# Shaping a minibinder for an ADF-H domain

A methionine sits on a helix of the target, a eukaryotic ADF-H domain-containing protein, where its flexible, nonpolar side chain meets two helices of a 70-residue minibinder.

Target sequence: MASGVALTDECLNVYLDLQSKKKYRYILYKLSDDFKEIVVDFAAPRDDSEDVKEAYDEFCGKLFAAENAGQGRYGVFDVHYQVDSRELDKVVFITWVTDSLPIKQKMLYASSNKALRAKMTGIHTEIQCNDASDLKLENVIAKCRQKSYE

Starting binder: SSFVQKLQRIFEFLERLIEQGVPYEELFRILKAWLRREGIEGFSDKDLEEILAFMRPAQEEAEENRRRNQ

Folding the sequences together gives this model.
């Protein structure tokens, strides 16, 4: 798929800081204003005293704000959860593109997904989210657990 | 399926047609018939024109590559 959208070096560097160095809890990516690049929108510093649910609610709040502004996002979230007294960390990739977006933006996000994902080693689960029900944390965790038992 | 997933299926279909050498001016008709057959809804004629315009550079590159191989 050929989108013509470039990835900045910062996109990969910030991802590696999350995945390898555990510097961030989550990252948001967006189209630049001229639609020529995918850029970092926000990178949330990791705070071990913060509840993961609280960080996830903040993450979702930013996605809803983007939708209200007529925009999509890619999101990367390092989900922490417990199974059978084991604590697990799984990195999830979320595509946030709702039906209300202009079709040019939908096309740019849809066509850039594969190129961005190809550079992000260590993603456990990829999820396409269209509305708030897709973002429920328990559903995200359930998908992570399902993939782990493959 | 989500709108993004529908777009990705459309892009894959159009890429196959382009690789097969289908002329640009035939793509609209073929895509519209294929969408109906697949039950994929949510795209106006204007949307389809925008999708084809989005694919135009890839289509032109494929035609140029075929000319070089002649």
């Amino acid at each position: 798929m050929a989108s013509g959208v470039a990835l900045t070096d910062e996109c990969l560097n910030v991802y590696l800081d999350l995945q390898s160095k555990k510097k961030y809890r989550y990252i948001l990516y967006k189209l630049s204003d001229d639609f020529k690049e995918i850029v970092v929108d926000f990178a949330a510093p990791r705070d071990d005293s913060e509840d993961v649910k609280e960080a996830y609610d903040e993450f979702c709040g930013k996605l809803f704000a983007a939708e209200n502004a007529g925009q999509g996002r890619y999101g990367v979230f390092d989900v922490h959860y417990q199974v059978d007294s084991r604590e697990l960390d799984k990195v999830v990739f979320i595509t946030w593109v709702t039906d209300s977006l202009p079709i040019k933006q939908k096309m740019l996000y849809a066509s850039s997904n594969k190129a961005l994902r190809a550079k992000m080693t260590g993603i456990h689960t990829e999820i396409q989210c269209n509305d708030a029900s897709d973002l429920k944390l328990e559903n995200v965790i359930a998908k992570c657990r399902q993939k782990s038992y493959e | 399926s989500s709108f993004v997933q529908k777009l990705q299926r459309i892009f894959e279909f159009l890429e196959r047609l382009i690789e097969q050498g289908v002329p640009y001016e035939e793509l609209f008709r073929i895509l519209k018939a294929w969408l109906r057959r697949e039950g994929i809804e949510g795209f106006s004629d204007k949307d389809l024109e925008e999708i084809l315009a989005f694919m135009r550079p890839a289509q032109e590159e494929a035609e140029e590559n075929r000319r070089r191989n002649q």

All structures and outcomes here are predictions from a model, untested by experiment.

That methionine, target Met107, initially touches the binder's Leu7 and Phe11 on helix 1 and Ile51 and Phe54 on helix 3. Below, residues belong to the binder unless marked as the target's. Each candidate is made from, and compared with, the parent sequence: the best design so far.

## 1. V4Y, D47E

Val4 on helix 1 touches target Val97, Ala110 and Gln128, while Asp47 on helix 3 meets target Ile103. What happens when both grow?

Prediction: The candidate ranks better and becomes the parent sequence. Tyr4 keeps valine's contacts, reaches target Thr95 and Tyr109, and hydrogen bonds to the target's Tyr109 backbone and Asn113. Glu47 stays against target Ile103, while Gln8 loses its hydrogen bond to the target's Ala110 backbone. Tyrosine's reach and polar tip plausibly help, though neither substitution is tested alone.

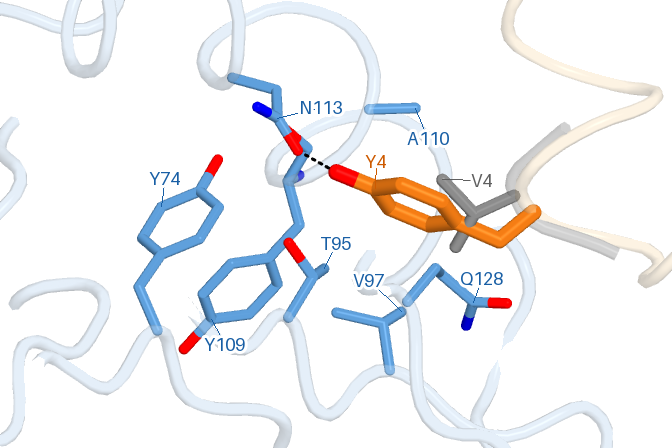
V4Y beside target Tyr109, Ala110 and Asn113, with the old side chain gray, the new one orange and target residues blue. Here and below, any dashes link polar atoms that lie close in one sampled model; a bond that most other predictions lack is treated as absent in the text.

## 2. E15G, E19L, M55K, A58E

On helix 1, Glu15 touches target Met1 and Glu19 has no lasting target contact. On helix 3, Met55 rests against target Ala2, which Ala58 grazes. How do these peripheral substitutions fare?

Prediction: This candidate scores above the parent sequence and replaces it. Glu58 now rests against target Ala2, Lys55 only brushes it, and neither Gly15 nor Leu19 engages the target. The contacts do not explain the gain.

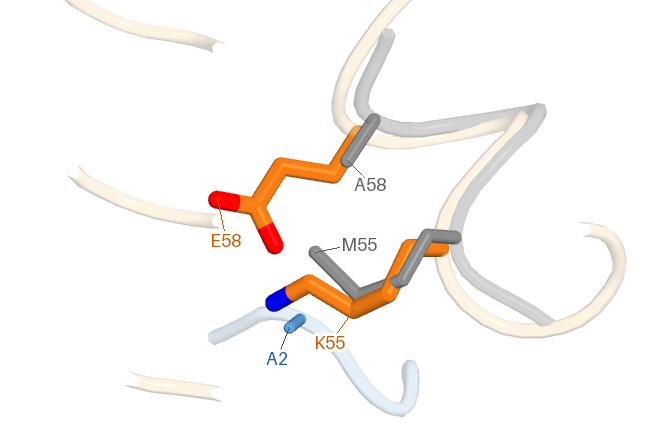
M55K and A58E near target Ala2.

## 3. Y4F, F11M

Tyr4 hydrogen bonds to target Tyr109 and Asn113, and Phe11 lies against target Met107, Ala110 and Ser111. What follows from removing one's hydroxyl and the other's ring?

Prediction: Predicted affinity is lower, so the parent sequence stays. Phe4 keeps the ring contacts without the hydrogen bonds, and both Met11 and Leu7 lose touch with target Ala110. Lost polar anchoring, looser packing or both could be responsible.

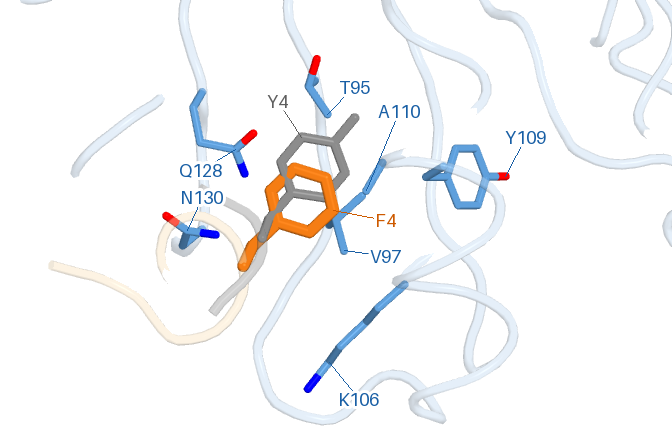
Y4F among target Thr95, Val97, Tyr109 and Ala110.

## 4. S2Y, F3D, Y4V, E47D

Ser2, in the opening loop, hydrogen bonds to target Gln128. Phe3 on helix 1 touches target Ile103 and Lys106, and its backbone bonds to target Asp99. What if both change while Tyr4, bonded to target Tyr109 and Asn113, and Glu47, beside target Ile103, revert?

Prediction: The candidate ranks far worse and is dropped. The binder shifts, with Tyr2 disengaged, Asp3 grazing target Lys106 and Val4 retaining only target Val97. Asp47 and Glu50 form salt bridges with target Lys104, apparently too little to offset the losses around the start of helix 1.

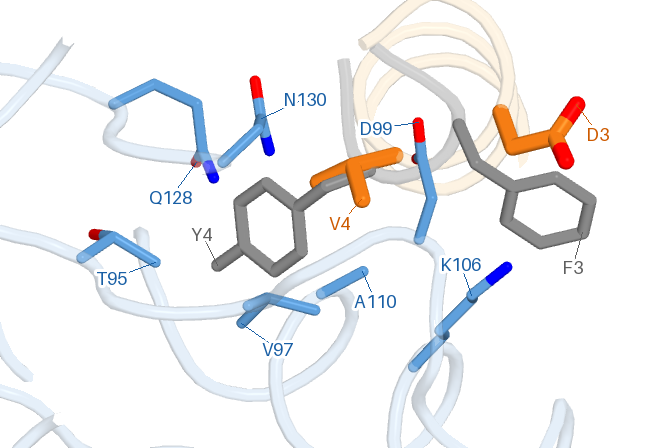
Y4V and F3D near target Val97, Asp99 and Lys106.

## 5. Q5E, E50I, F54I, K55F

Gln5 on helix 1 touches target Gln128. On helix 3, Phe54 meets target Ser3, Met107, Leu108 and Ser111, Glu50 skims target Ile103 and Met107, and Lys55 brushes target Ala2. How does a more hydrophobic helix 3 fare alongside Q5E?

Prediction: It scores far below the parent sequence, which is kept. The binder cannot be placed reliably, so its new contacts are unknown. Branched isoleucine may be a poor substitute for Phe54's broad ring, but any of the substitutions could contribute.

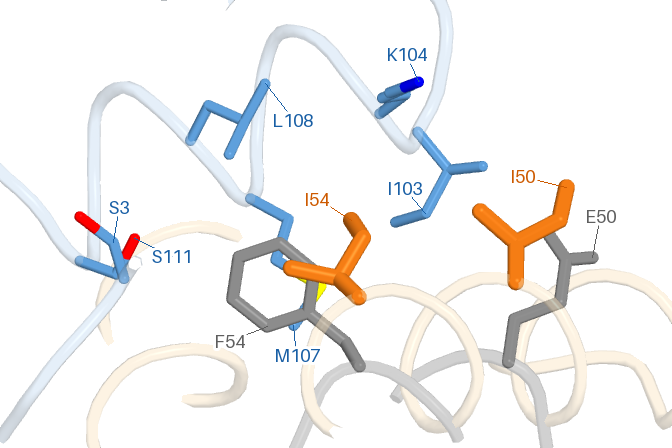
F54I and E50I with target Ile103, Met107, Leu108 and Ser111.

## 6. F43L, N65E

Neither Phe43, in a loop, nor Asn65, on helix 3, touches the target consistently. Does changing them matter?

Prediction: Predicted affinity is higher, and both substitutions enter the parent sequence. Neither new residue engages the target, although Glu50 now settles against target Ile103. An indirect effect on the binder's shape is possible, but the contacts leave the cause open.

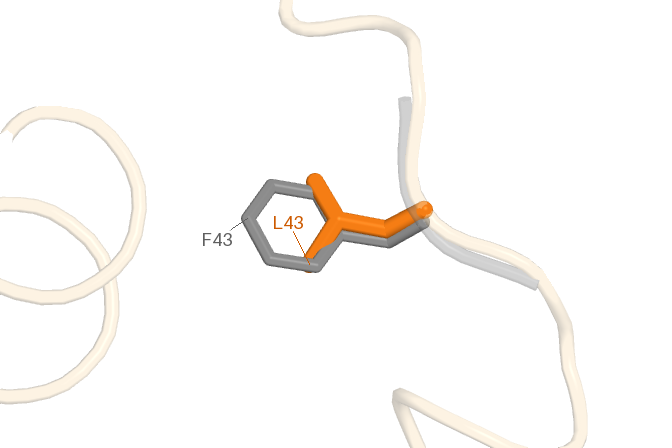
F43L, with no target residue near enough to be drawn.

## 7. S2N, Y4I

Ser2 bonds to target Gln128 and touches target Asn130, while Tyr4 reaches from target Thr95 across to target Asn113. What do asparagine and isoleucine do here?

Prediction: The pair ranks far worse and is not kept. Asn2 only brushes serine's partners. Ile4 touches target Val97, Lys106, Ala110 and Gln128 without tyrosine's hydrogen bonds, and Phe3's backbone bond to target Asp99 disappears. This end of the binder seems to rely on its polar network.

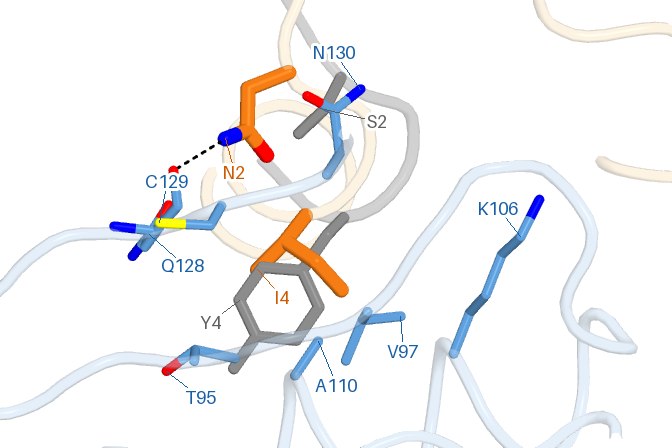
Y4I and S2N near target Val97, Gln128 and Asn130.

## 8. Y4F, L7F

Tyr4 bonds to target Tyr109 and Asn113, and Leu7 nestles against target Lys106, Met107 and Ala110. What if both become phenylalanine?

Prediction: Predicted affinity is far lower, leaving the parent sequence in place. No dependable binding geometry emerges. Beyond the missing hydroxyl, a rigid ring at position 7 may crowd the target helix.

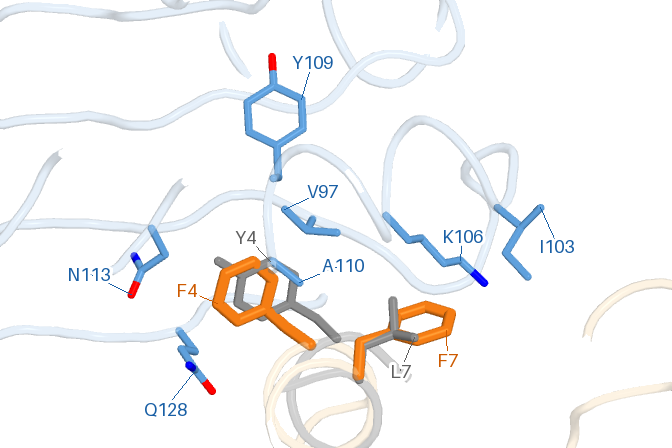
Y4F and L7F with target Lys106, Tyr109, Ala110 and Asn113.

## 9. F3Y, E58Y

Phe3 touches target Ile103 and Lys106, whereas Glu58 has no persistent target contact in the current parent sequence. How does tyrosine fare at both positions?

Prediction: This candidate scores far below the parent sequence and is set aside. Tyr58 reaches target Ser3 and Gly4, bonding to the latter's backbone. Tyr3 keeps target Lys106 but loses target Ile103 and the backbone bond to target Asp99. The losses at position 3 may outweigh the peripheral gains.

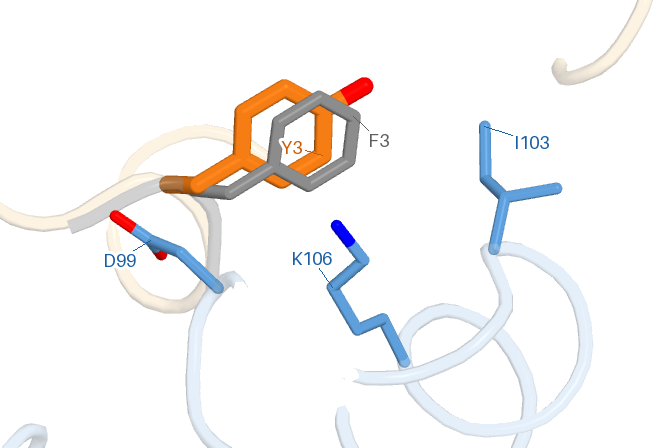
F3Y beside target Asp99, Ile103 and Lys106.

## 10. F3Q, E47Y

Phe3 and Glu47 both lean on target Ile103. What happens when the first loses a ring and the second gains one?

Prediction: The result ranks far worse, and the parent sequence stands. The binder's placement is too uncertain to read contacts. Polar glutamine probably covers target Ile103 poorly, though Tyr47 could also interfere.

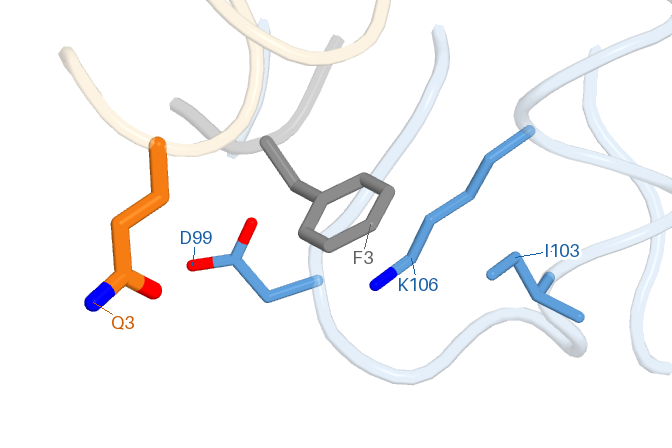
F3Q with target Asp99, Ile103 and Lys106.

## 11. E50D, F54Y

Glu50 touches target Ile103, and Phe54 covers target Met107, Leu108 and Ser111. What do these conservative substitutions bring?

Prediction: The candidate scores below the parent sequence and is not retained. Tyr54 keeps those contacts and adds a hydrogen bond to target Ser111, while the shorter Asp50 only skims target Ile103 and Met107. The new bond may not repay the cost of taking a hydroxyl out of water, or the reduced reach at position 50 may matter.

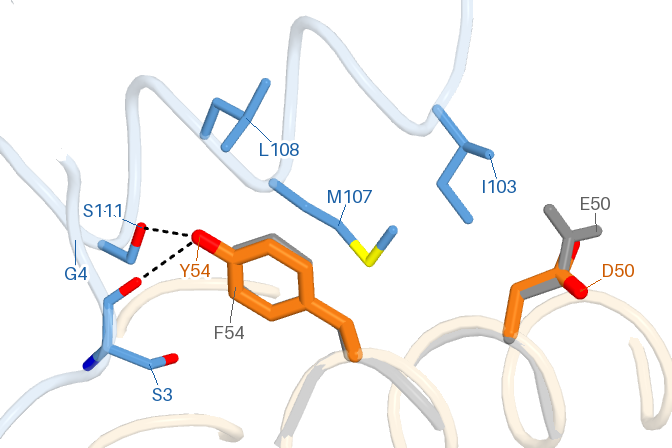
F54Y and E50D near target Ile103, Met107 and Ser111.

## 12. L7M, F54S

Leu7 and Phe54 meet target Met107 from different helices. What if one becomes more flexible and the other small and polar?

Prediction: Predicted affinity is far lower, and neither substitution is kept. The binder moves: Ser54 touches target Val5 instead, Met7 misses target Ala110, and Ser2 and Phe3 lose their hydrogen bonds to the target. Removing the ring may take away a support that sets the binder's orientation, although L7M could share the responsibility.

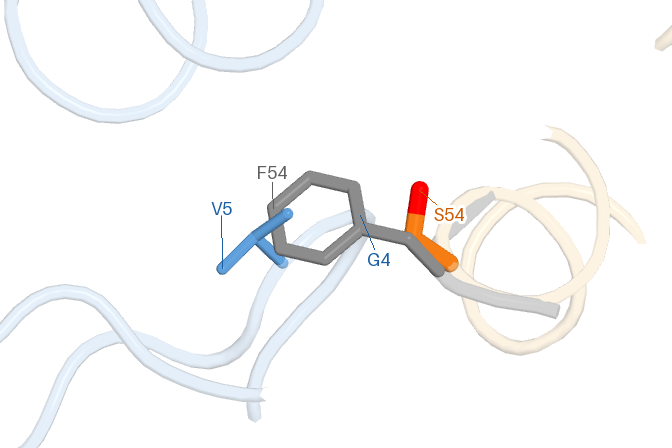
F54S near target Gly4 and Val5.

## 13. L7W, I51W

Leu7 contacts target Lys106, Met107 and Ala110, and Ile51 touches the same methionine. What is the effect of tryptophan at both positions?

Prediction: This version ranks far worse than the parent sequence, which remains. The model finds no trustworthy arrangement, perhaps because such large rings cannot fit together around target Met107.

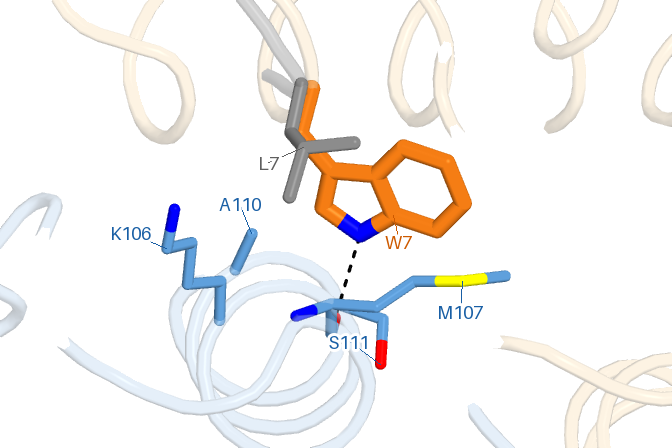
L7W beside target Lys106, Met107, Ala110 and Ser111.

## 14. Q5L, L7P, F11K, F54A

Gln5 touches target Gln128, while Leu7, Phe11 and Phe54 surround target Met107. How does the design respond when they all change?

Prediction: It scores far below the parent sequence and is discarded. No reliable complex is obtained. Proline can disrupt a helix, lysine brings charge to a largely nonpolar patch, and alanine removes a ring, but their effects cannot be separated.

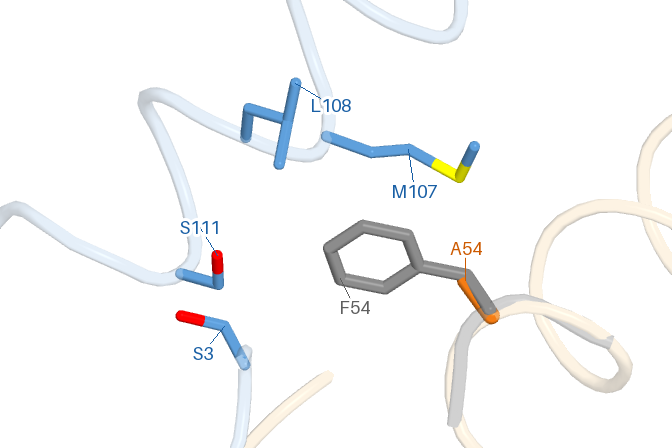
F54A, overlaid on the parent sequence's pose, with target Met107, Leu108 and Ser111.

## 15. Q5H, L7D

Gln5 lies against target Gln128, and Leu7 against target Lys106, Met107 and Ala110. What comes of histidine and aspartate here?

Prediction: Predicted affinity is far lower, so the parent sequence is unchanged. Where the binder sits is uncertain. Burying an acid beside target Met107 and Ala110 is likely costly despite the nearby lysine, though His5 may contribute.

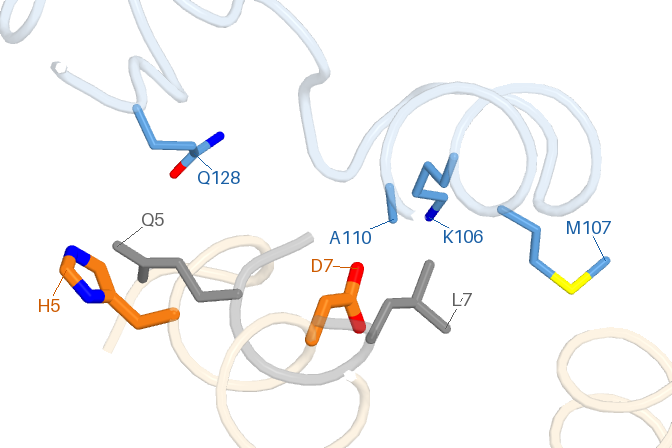
L7D and Q5H, overlaid on the parent sequence's pose, with target Lys106, Met107, Ala110 and Gln128.

## 16. S2N, F3Y, Y4F, E58G

Ser2 bonds to target Gln128, Phe3's backbone to target Asp99, and Tyr4 to target Tyr109 and Asn113. Glu58 has no regular target partner. What if the aromatic residues trade places as the others change?

Prediction: The candidate ranks far worse and is not adopted. Both rings keep their packing partners, but all those hydrogen bonds vanish and Leu7 leaves target Ala110. Gly58 gains a backbone bond to target Gly4. Ring contacts alone appear insufficient at the start of helix 1.

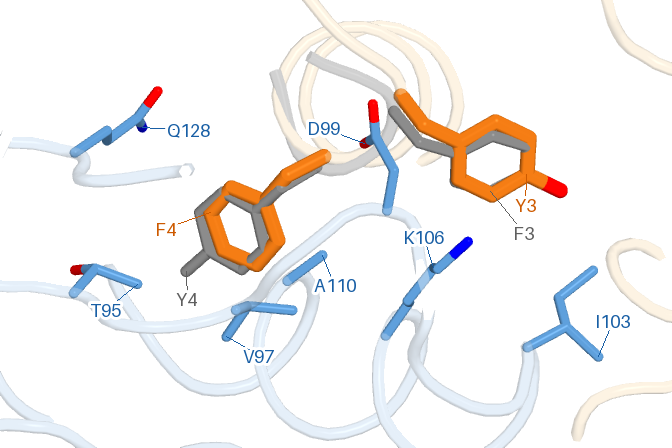
Y4F and F3Y among target Val97, Asp99, Ile103 and Gln128.

## What this target wants

The best design is candidate 6, which ranks far better than the start and carries V4Y, E15G, E19L, F43L, D47E, M55K, A58E and N65E.

Final binder: SSFYQKLQRIFEFLGRLILQGVPYEELFRILKAWLRREGIEGLSDKELEEILAFKRPEQEEAEEERRRNQ

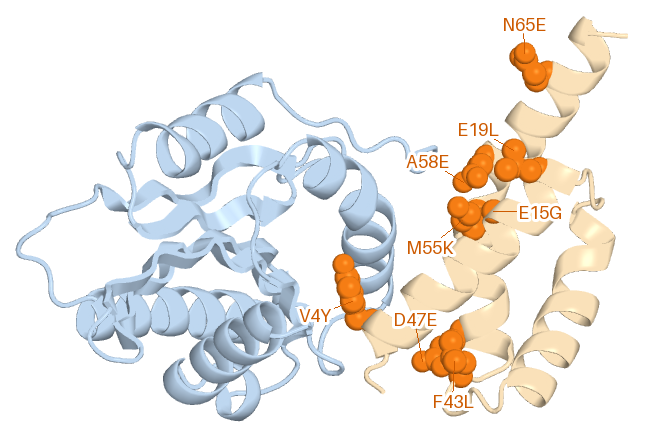
The final complex, with the target pale blue, the binder pale orange and side chains that differ from the start as orange spheres.

The predictions favor a fitted hydrophobic cluster around target Met107: medium-sized aliphatic Leu7 and Ile51, and aromatic Phe11 and Phe54. At its edge, Glu47 and Glu50 reach target Ile103.

They also favor an anchor at the binder's beginning. Small, polar Ser2 bonds to target Gln128, which Gln5 also touches. Phe3 covers target Ile103 and Lys106 while its backbone bonds to target Asp99. Position 4 suits tyrosine, whose ring lies between the target's strands and helix and whose hydroxyl can reach the target's Tyr109 backbone and Asn113.

Because substitutions always come in groups, these preferences are inferences. The predictions argue against losing the hydroxyl at position 4, replacing Ser2 or the phenylalanines at 3, 11 and 54, or placing bulk, charge or proline in the cluster. They favor preserving the anchor and cluster over trading either for new peripheral contacts.